# Fitting a minibinder to an Lrp/AsnC family transcriptional regulator

Let's begin with the surface the binder covered: a helix, the loop that follows it, and a neighboring strand of an Lrp/AsnC family transcriptional regulator. Every structure and outcome here was computed rather than measured.

The target sequence: MIKDILKILETDARTTTKQIATMTNIPTAEVARLIKQAEKDHTILKYKTMINWDKVGEEQVWALIEVKIAPQRELGFDSIAERIYRFAQARTVYLVSGTYDLLVLAVGKTMHEVADFVSQKLAPIEGVQGTITHFALKRYKEDGEILEGEEGVKRQPVIL

The starting design, a 77-residue minibinder: GEDMILQAELVNTFLYLINNYDDEKIIQEKLSAAAEEILKRPGISEKAKKEILELYDHLMKQVEEYIKIIEERRRKQ

Predicted complex (target, then binder):
């Protein structure tokens, strides 16, 4: 019941309670109640708009930061992750499998801001063995939405 | 575009250097050399040169700040 309502809102948050009621065969008043309950108990965290800022001309600098945590485990992954996710610059923090331990997605207005975040906040954390930063030079698709439009990459000459 | 690529190179050099060296002068010397290499590249615009120089000046100061943070951490240990 609530799962179907949440799936509809996740796809299009502008879907009205009446539209959701029709789609789910749930009375409109009950849909409204369930949504309000989900907001109150933080099952619904936030309503956001996905914006293609490249089309607006507003500059954002995104980076994927690999964080390696020292093998000596006096500090747990959760403790270090918490220190990181308390920074507003860290938009996403995952414990990951593979060759590094935490994946951090960070944003700033400039390369300066990302560099400052890494050097002043991330790298000095006790237990952080090292970091590797990958700047997103172009974002093609994000959370299921294609960002590349009709105004795409400039034409390239063929060089042979 | 091209400005972003050159800036990313310099920032990544800076982040690599602070991760692998602990001597402020060595880090600054290597960062200076990296900035010089970028500034000498064929086809680099005057706008791009200005932006790289501004970024370089900022990062040189950040080397000092990073070393202060690390030295403060060591003193508390």
């Amino acid at each position: 019941m609530i799962k179907d309502i949440l799936k509809i809102l996740e796809t299009d948050a502008r879907t009205t309670t009446k539209q959701i009621a029709t789609m789910t065969n749930i009375p409109t008043a009950e849909v409204a109640r369930l949504i309000k309950q989900a907001e109150k108990d933080h099952t619904i965290l936030k309503y956001k708009t996905m914006i293609n800022w490249d089309k607006v001309g507003e500059e954002q600098v995104w980076a994927l930061i690999e964080v390696k945590i020292a093998p000596q485990r006096e500090l747990g992954f959760d403790s270090i992750a918490e220190r990181i996710y308390r920074f507003a610059q860290a938009r996403t923090v995952y414990l990951v499998s593979g060759t590094y331990d935490l994946l951090v997605l960070a944003v700033g207005k400039t390369m300066h801001e990302v560099a400052d975040f890494v050097s002043q906040k991330l790298a000095p954390i006790e237990g952080v063995q090292g970091t590797i930063t990958h700047f997103a030079l172009k974002r093609y698709k994000e959370d299921g939405e294609i960002l590349e439009g009709e105004e795409g990459v400039k034409r390239q000459p063929v060089i042979l | 575009g091209e400005d972003m690529i050159l800036q990313a190179e310099l920032v990544n050099t800076f982040l690599y250097l602070i991760n692998n060296y602990d001597d402020e002068k060595i880090i600054q010397e290597k960062l200076s050399a990296a900035a010089e290499e970028i500034l000498k590249r064929p086809g680099i615009s005057e706008k791009a040169k200005k932006e790289i120089l501004e970024l370089y000046d900022h990062l040189m100061k950040q080397v000092e700040e990073y070393i202060k943070i690390i030295e403060e951490r060591r003193r508390k240990q």

The binder's first helix lay across a largely nonpolar patch that included target M111, A115, V118 and F135. Its third helix followed the more polar target residues H112, D116 and Q120 out to P124 in the loop. Each round began from the best design so far.

## 1. R73->Q

The predicted grip of the R73->Q variant neither tightened nor loosened. In the binder's third helix, arginine had hydrogen-bonded to the backbone of target P124. Glutamine did the same and also leaned on the proline, suggesting that a neutral donor sufficed. The design kept R73.

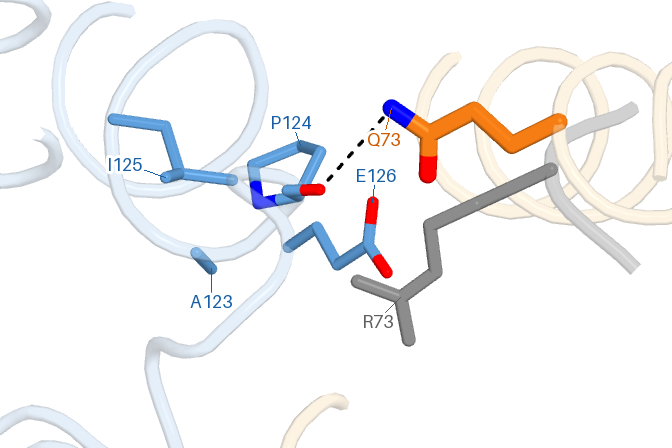
R73->Q near target P124, I125 and E126, with the old side chain gray, the new one orange and the target's residues blue. Each close-up shows one of several predicted models, with close polar atoms joined by dashes; the description keeps to bonds found in a majority of the models.

## 2. M4->D

Binding was modelled for M4->D, which neither helped nor hurt. Early in the first helix, methionine had touched target M111 and L137. Aspartate reached only M111, while binder Y66 picked up target P124. A large greasy side chain seemed dispensable here, but with no gain, M4 stayed.

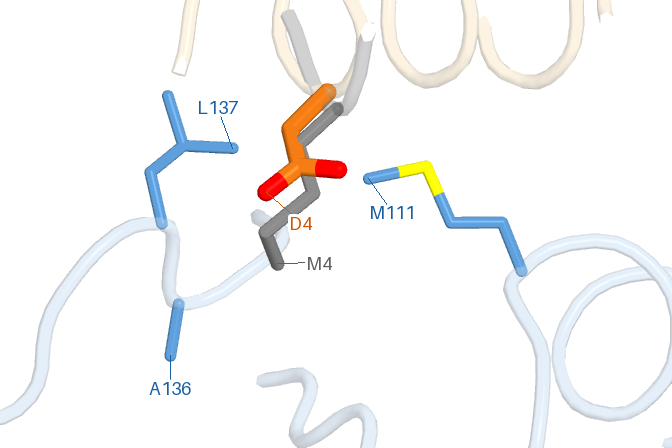
M4->D beside target M111 and L137.

## 3. L55->K

With L55->K, predicted affinity fell sharply. This third-helix leucine had rested against target H112, and with lysine the binder could no longer be placed reliably. A charged, flexible side chain was probably a poor substitute for compact nonpolar packing on the ring. L55 remained.

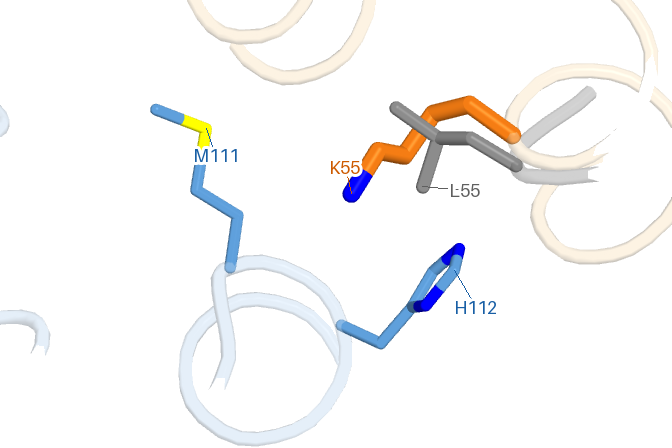
L55->K beside target M111 and H112.

## 4. L59->V

L59->V was expected to leave binding as it was. The leucine, also in the third helix, had only grazed target A115, so little seems to have been lost when the shorter valine fell out of reach. Binder Y66 again met target P124. The mutation was not kept.

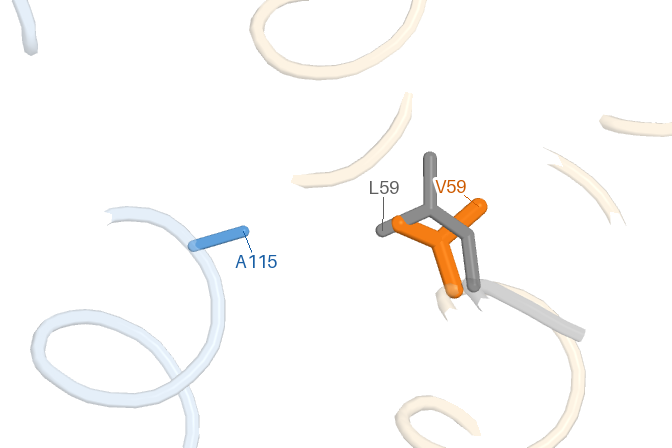
L59->V near target A115.

## 5. V11->W

Introducing V11->W greatly decreased predicted affinity. Valine had nestled between the first helix and target A115 and F135. Tryptophan left no trustworthy binding arrangement, most likely because its double ring could not fit that space. V11 stayed.

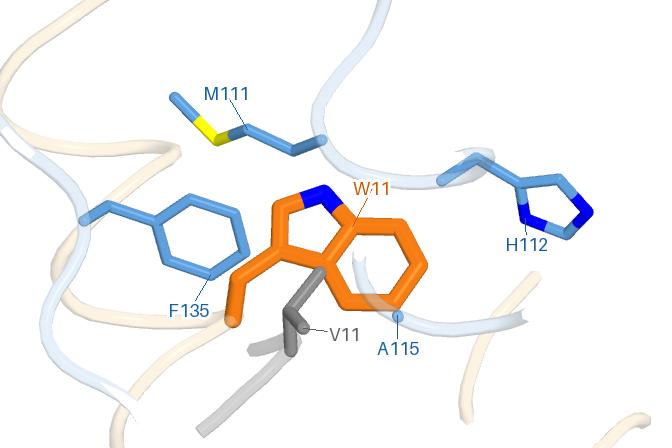
V11->W among target M111, H112, A115 and F135.

## 6. E54->D

The modelled grip of the E54->D variant tightened. Glutamate in this third-helix position had made no lasting contact, whereas aspartate hydrogen-bonded to target H112. The same acidic group on a shorter stalk apparently lined up better with the histidine. Although binder A8 slipped off target M111, this became the best design so far.

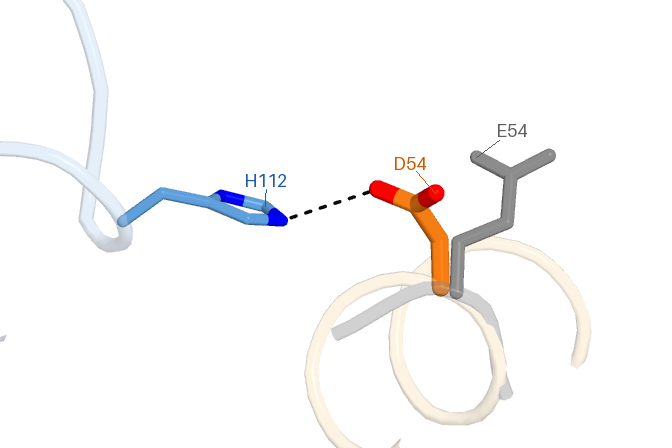
E54->D beside target H112.

## 7. D3->N

In the calculations, D3->N neither helped nor hurt binding. Neither side chain, near the start of the first helix, engaged the target, which probably explains why removing the charge mattered so little. D3 was retained.

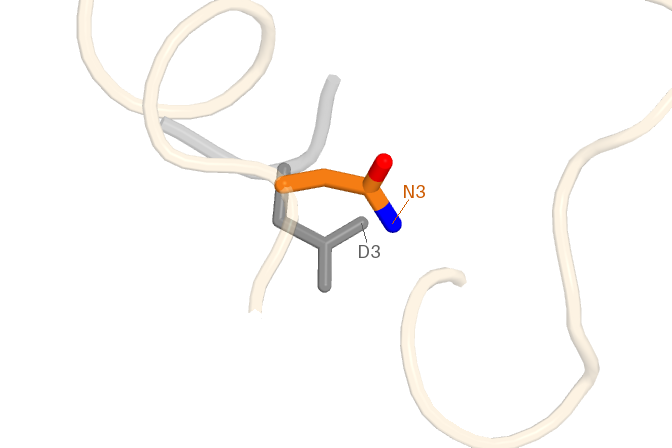
D3->N, with no target residue close enough to be drawn.

## 8. I5->M, N12->H and H58->G

When I5->M, N12->H and H58->G arrived together, computed affinity dropped steeply. In the first helix, I5 had touched target L137, and N12 had brushed target T133 and F135. In the third, H58 had lain against target H112 and D116, hydrogen-bonding to the latter.

The variant had no dependable placement on the target. Glycine removes a side chain and tends to destabilize helices, making it a plausible suspect, but this round could not separate the mutations. All were dropped.

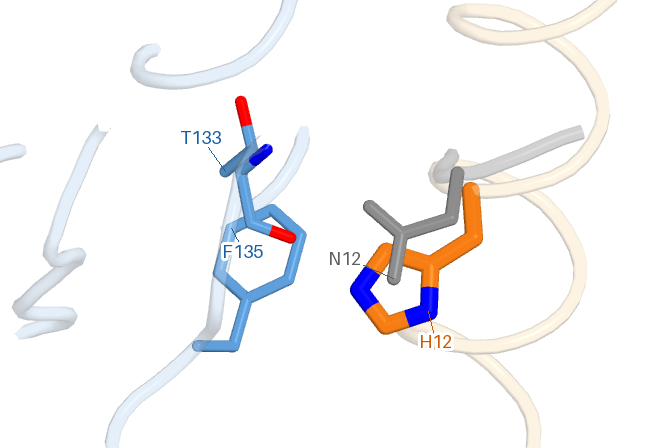
N12->H beside target T133 and F135.

## 9. V11->L

V11->L was expected to weaken binding. Leucine kept valine's contact with target F135 but traded A115 for M111 and H112. Along the same helix, binder I5, Q7 and A8 lost their holds on target L137, M111 and F135, respectively. As with tryptophan, extra bulk seemed to be the trouble, here perhaps nudging the helix out of its seat. V11 stayed.

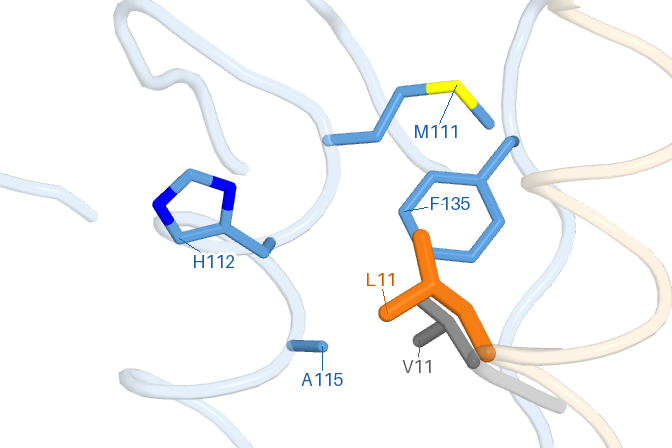
V11->L among target M111, H112, A115 and F135.

## 10. M4->R, N20->Q and Q62->R

Introducing M4->R, N20->Q and Q62->R increased predicted affinity. R4 gave up target L137, kept M111 and formed a salt bridge with E59. Position 20, in the first helix, had no stable contact before or after.

In the third helix, Q62 had touched target D116 and hydrogen-bonded to Q120. R62 lay against both and made a salt bridge with D116, while binder E65 took up hydrogen bonding to Q120. Pairing arginines with the target's acids plausibly helped, though no single mutation could take the credit. All three were carried forward.

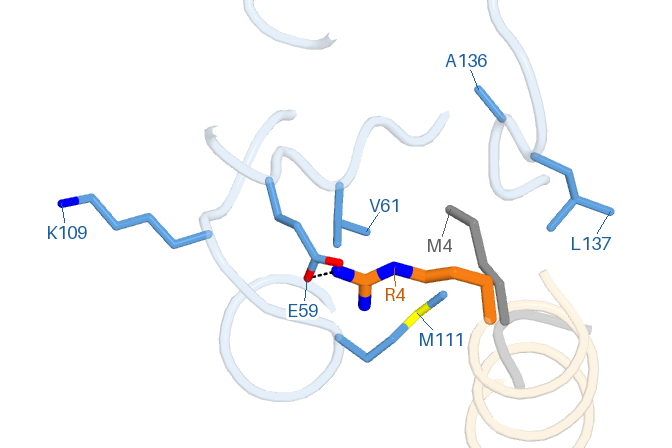
M4->R near target E59, M111 and L137.

## 11. Y66->K

The predicted grip of the Y66->K variant loosened. By now this third-helix tyrosine rested on target P124, and lysine found no steady partner. Binder L15 gained target S119 but lost T133, while binder N12 left target F135 and binder R62 left target Q120. Aromatic rings stack well on proline, so losing that pairing may have unsettled the interface. Y66 stayed.

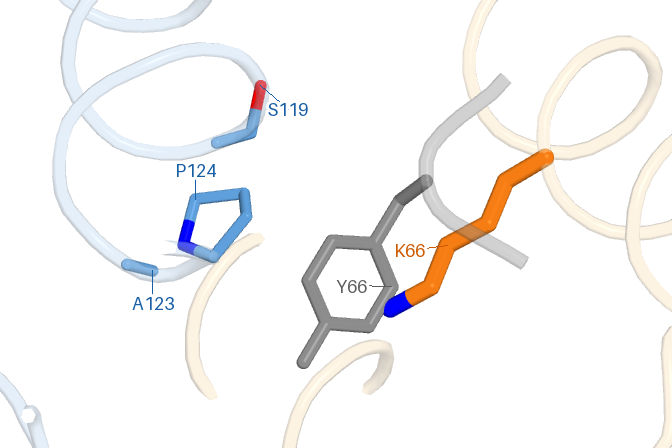
Y66->K near target S119, A123 and P124.

## 12. L15->M

Binding was computed for L15->M, which hurt it badly. From the first helix, leucine had reached target V118 and T133. Methionine kept V118 but touched A115 in place of T133. Its slender, flexible chain may have filled the space less well, though that modest shift hardly explained so large a loss. L15 remained.

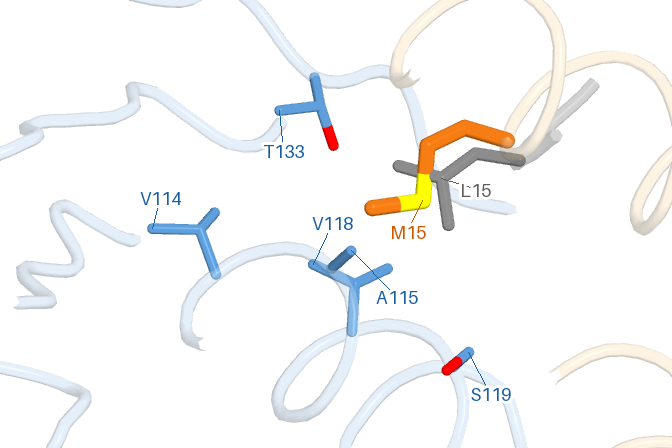
L15->M among target A115, V118 and T133.

## 13. F14->Y, D54->F and I70->L

With F14->Y, D54->F and I70->L, modelled affinity plunged. In the first helix, F14 had leaned on target S119, and tyrosine added a hydrogen bond to it and contact with A115. F54 touched target H112 but could not make aspartate's hydrogen bond.

Late in the third helix, L70 lost isoleucine's contact with target P124. Binder Y66 also left that proline, although R73 settled against it. The losses at H112 and P124 may have outweighed the gains, but the blame could not be divided. None of these mutations was kept.

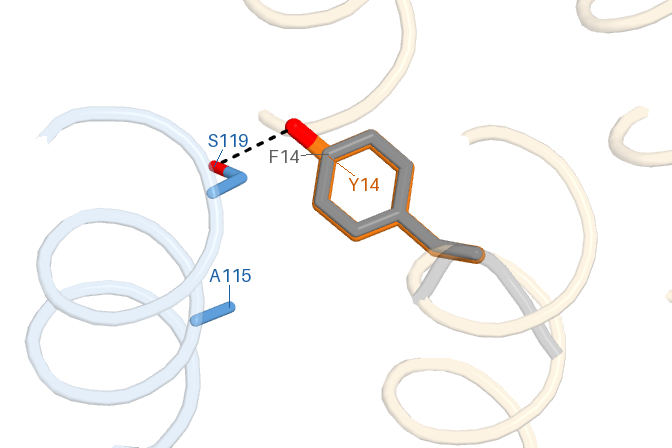
F14->Y beside target A115 and S119.

## 14. L55->F

L55->F was expected to weaken binding severely. Phenylalanine kept leucine's contact with target H112 and added M111. Binder A8 also reached M111, and binder Q77 hydrogen-bonded to target E126. Yet binder I5, Q7 and H58 lost packing on target L137, M111 and D116, respectively. Taken with lysine, this suggested a site that needed leucine's size as well as its nonpolar character. L55 stayed.

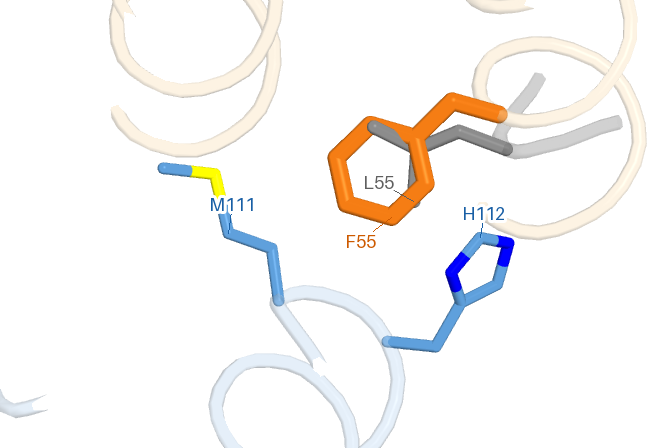
L55->F beside target M111 and H112.

## 15. I70->M

Introducing I70->M raised predicted affinity. Like isoleucine, methionine sat against target P124. Farther away, binder N19 gained a hydrogen bond to the backbone of target Q129, and binder L15 lost target T133. The longer, unbranched side chain may have let the binder settle differently while still holding the proline, but the local contacts alone did not explain the gain. M70 was carried forward.

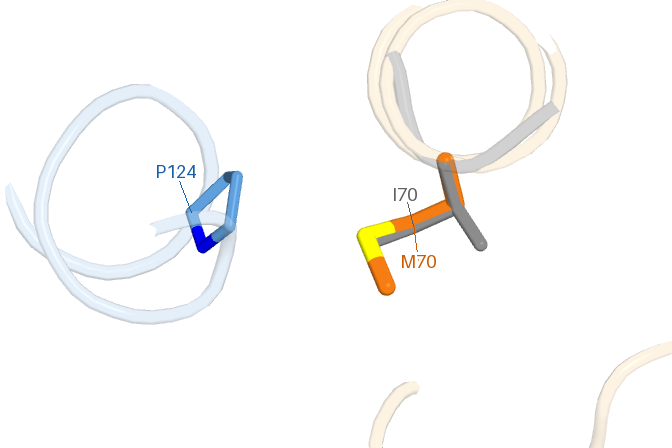
I70->M beside target P124.

## 16. H58->S

The computed grip of the H58->S variant loosened dramatically. Serine still touched target H112 but lost both the packing and the hydrogen bond to D116. Binder D54 and N19 lost their hydrogen bonds too, and binder I5 left target L137. New packing by binder A8, L15 and Y66 evidently did not compensate. Serine was probably too short to span H112 and D116, a reading consistent with the earlier glycine variant. H58 stayed.

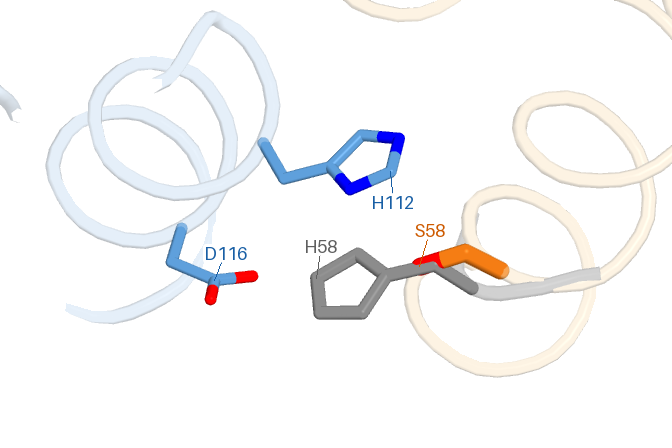
H58->S beside target H112 and D116.

## 17. L15->F

Binding was modelled for L15->F, which made no real difference. Leucine by now touched only target V118. Phenylalanine added A115 and T133, and binder N12 hydrogen-bonded to the backbone of T133. Since a ring was tolerated where methionine was not, shape seemed to matter more than size. The extra contacts brought no predicted gain, so L15 remained.

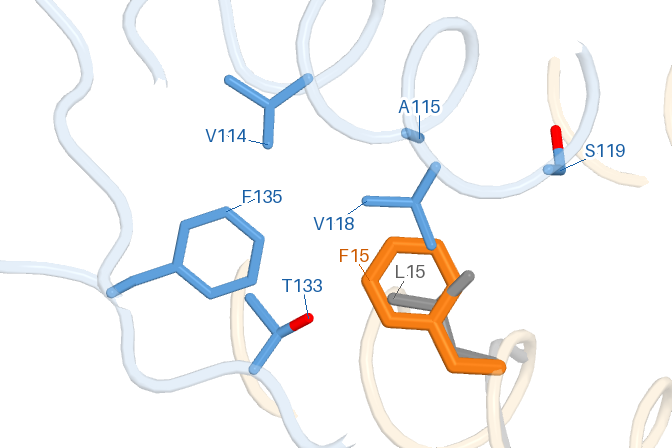
L15->F among target A115, V118 and T133.

## What this target wanted from a binder

The best design overall came from round 15: GEDRILQAELVNTFLYLINQYDDEKIIQEKLSAAAEEILKRPGISEKAKKEILDLYDHLMKRVEEYIKIMEERRRKQ

It carried M4->R, N20->Q, E54->D, Q62->R and I70->M. Its predicted binding was far better than that of the starting design, and its interface was modelled with confidence.

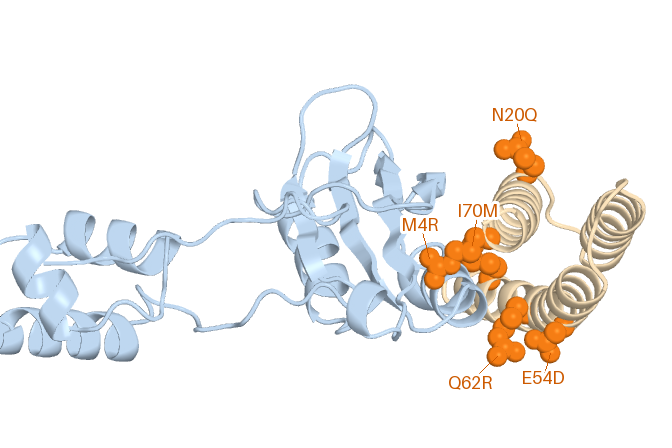
The whole final complex, with the target pale blue, the binder pale orange and the side chains that differ from the start as orange spheres.

So what did the predictions favor? On the first helix, they favored a close nonpolar fit: a small valine at binder position 11 against target A115 and F135, and leucine or phenylalanine at 15 against target V118.

Around target H112 and D116, they favored aspartate at binder position 54, leucine at 55 and histidine at 58, combining packing with well-placed hydrogen bonds. Arginines at 4 and 62, facing target E59 and D116, were favored as part of a group. At target P124, the preference was for tyrosine at binder position 66 and methionine at 70, with either arginine or glutamine at 73 bonding to the backbone.

Binder positions 3, 4 and 59 tolerated the single changes tried. The predictions argued against enlarging V11, putting methionine at 15, giving 55 a charge or a ring, shortening H58, or replacing Y66 with lysine. At this surface, a side chain that fitted generally counted for more than one that simply touched more of the target.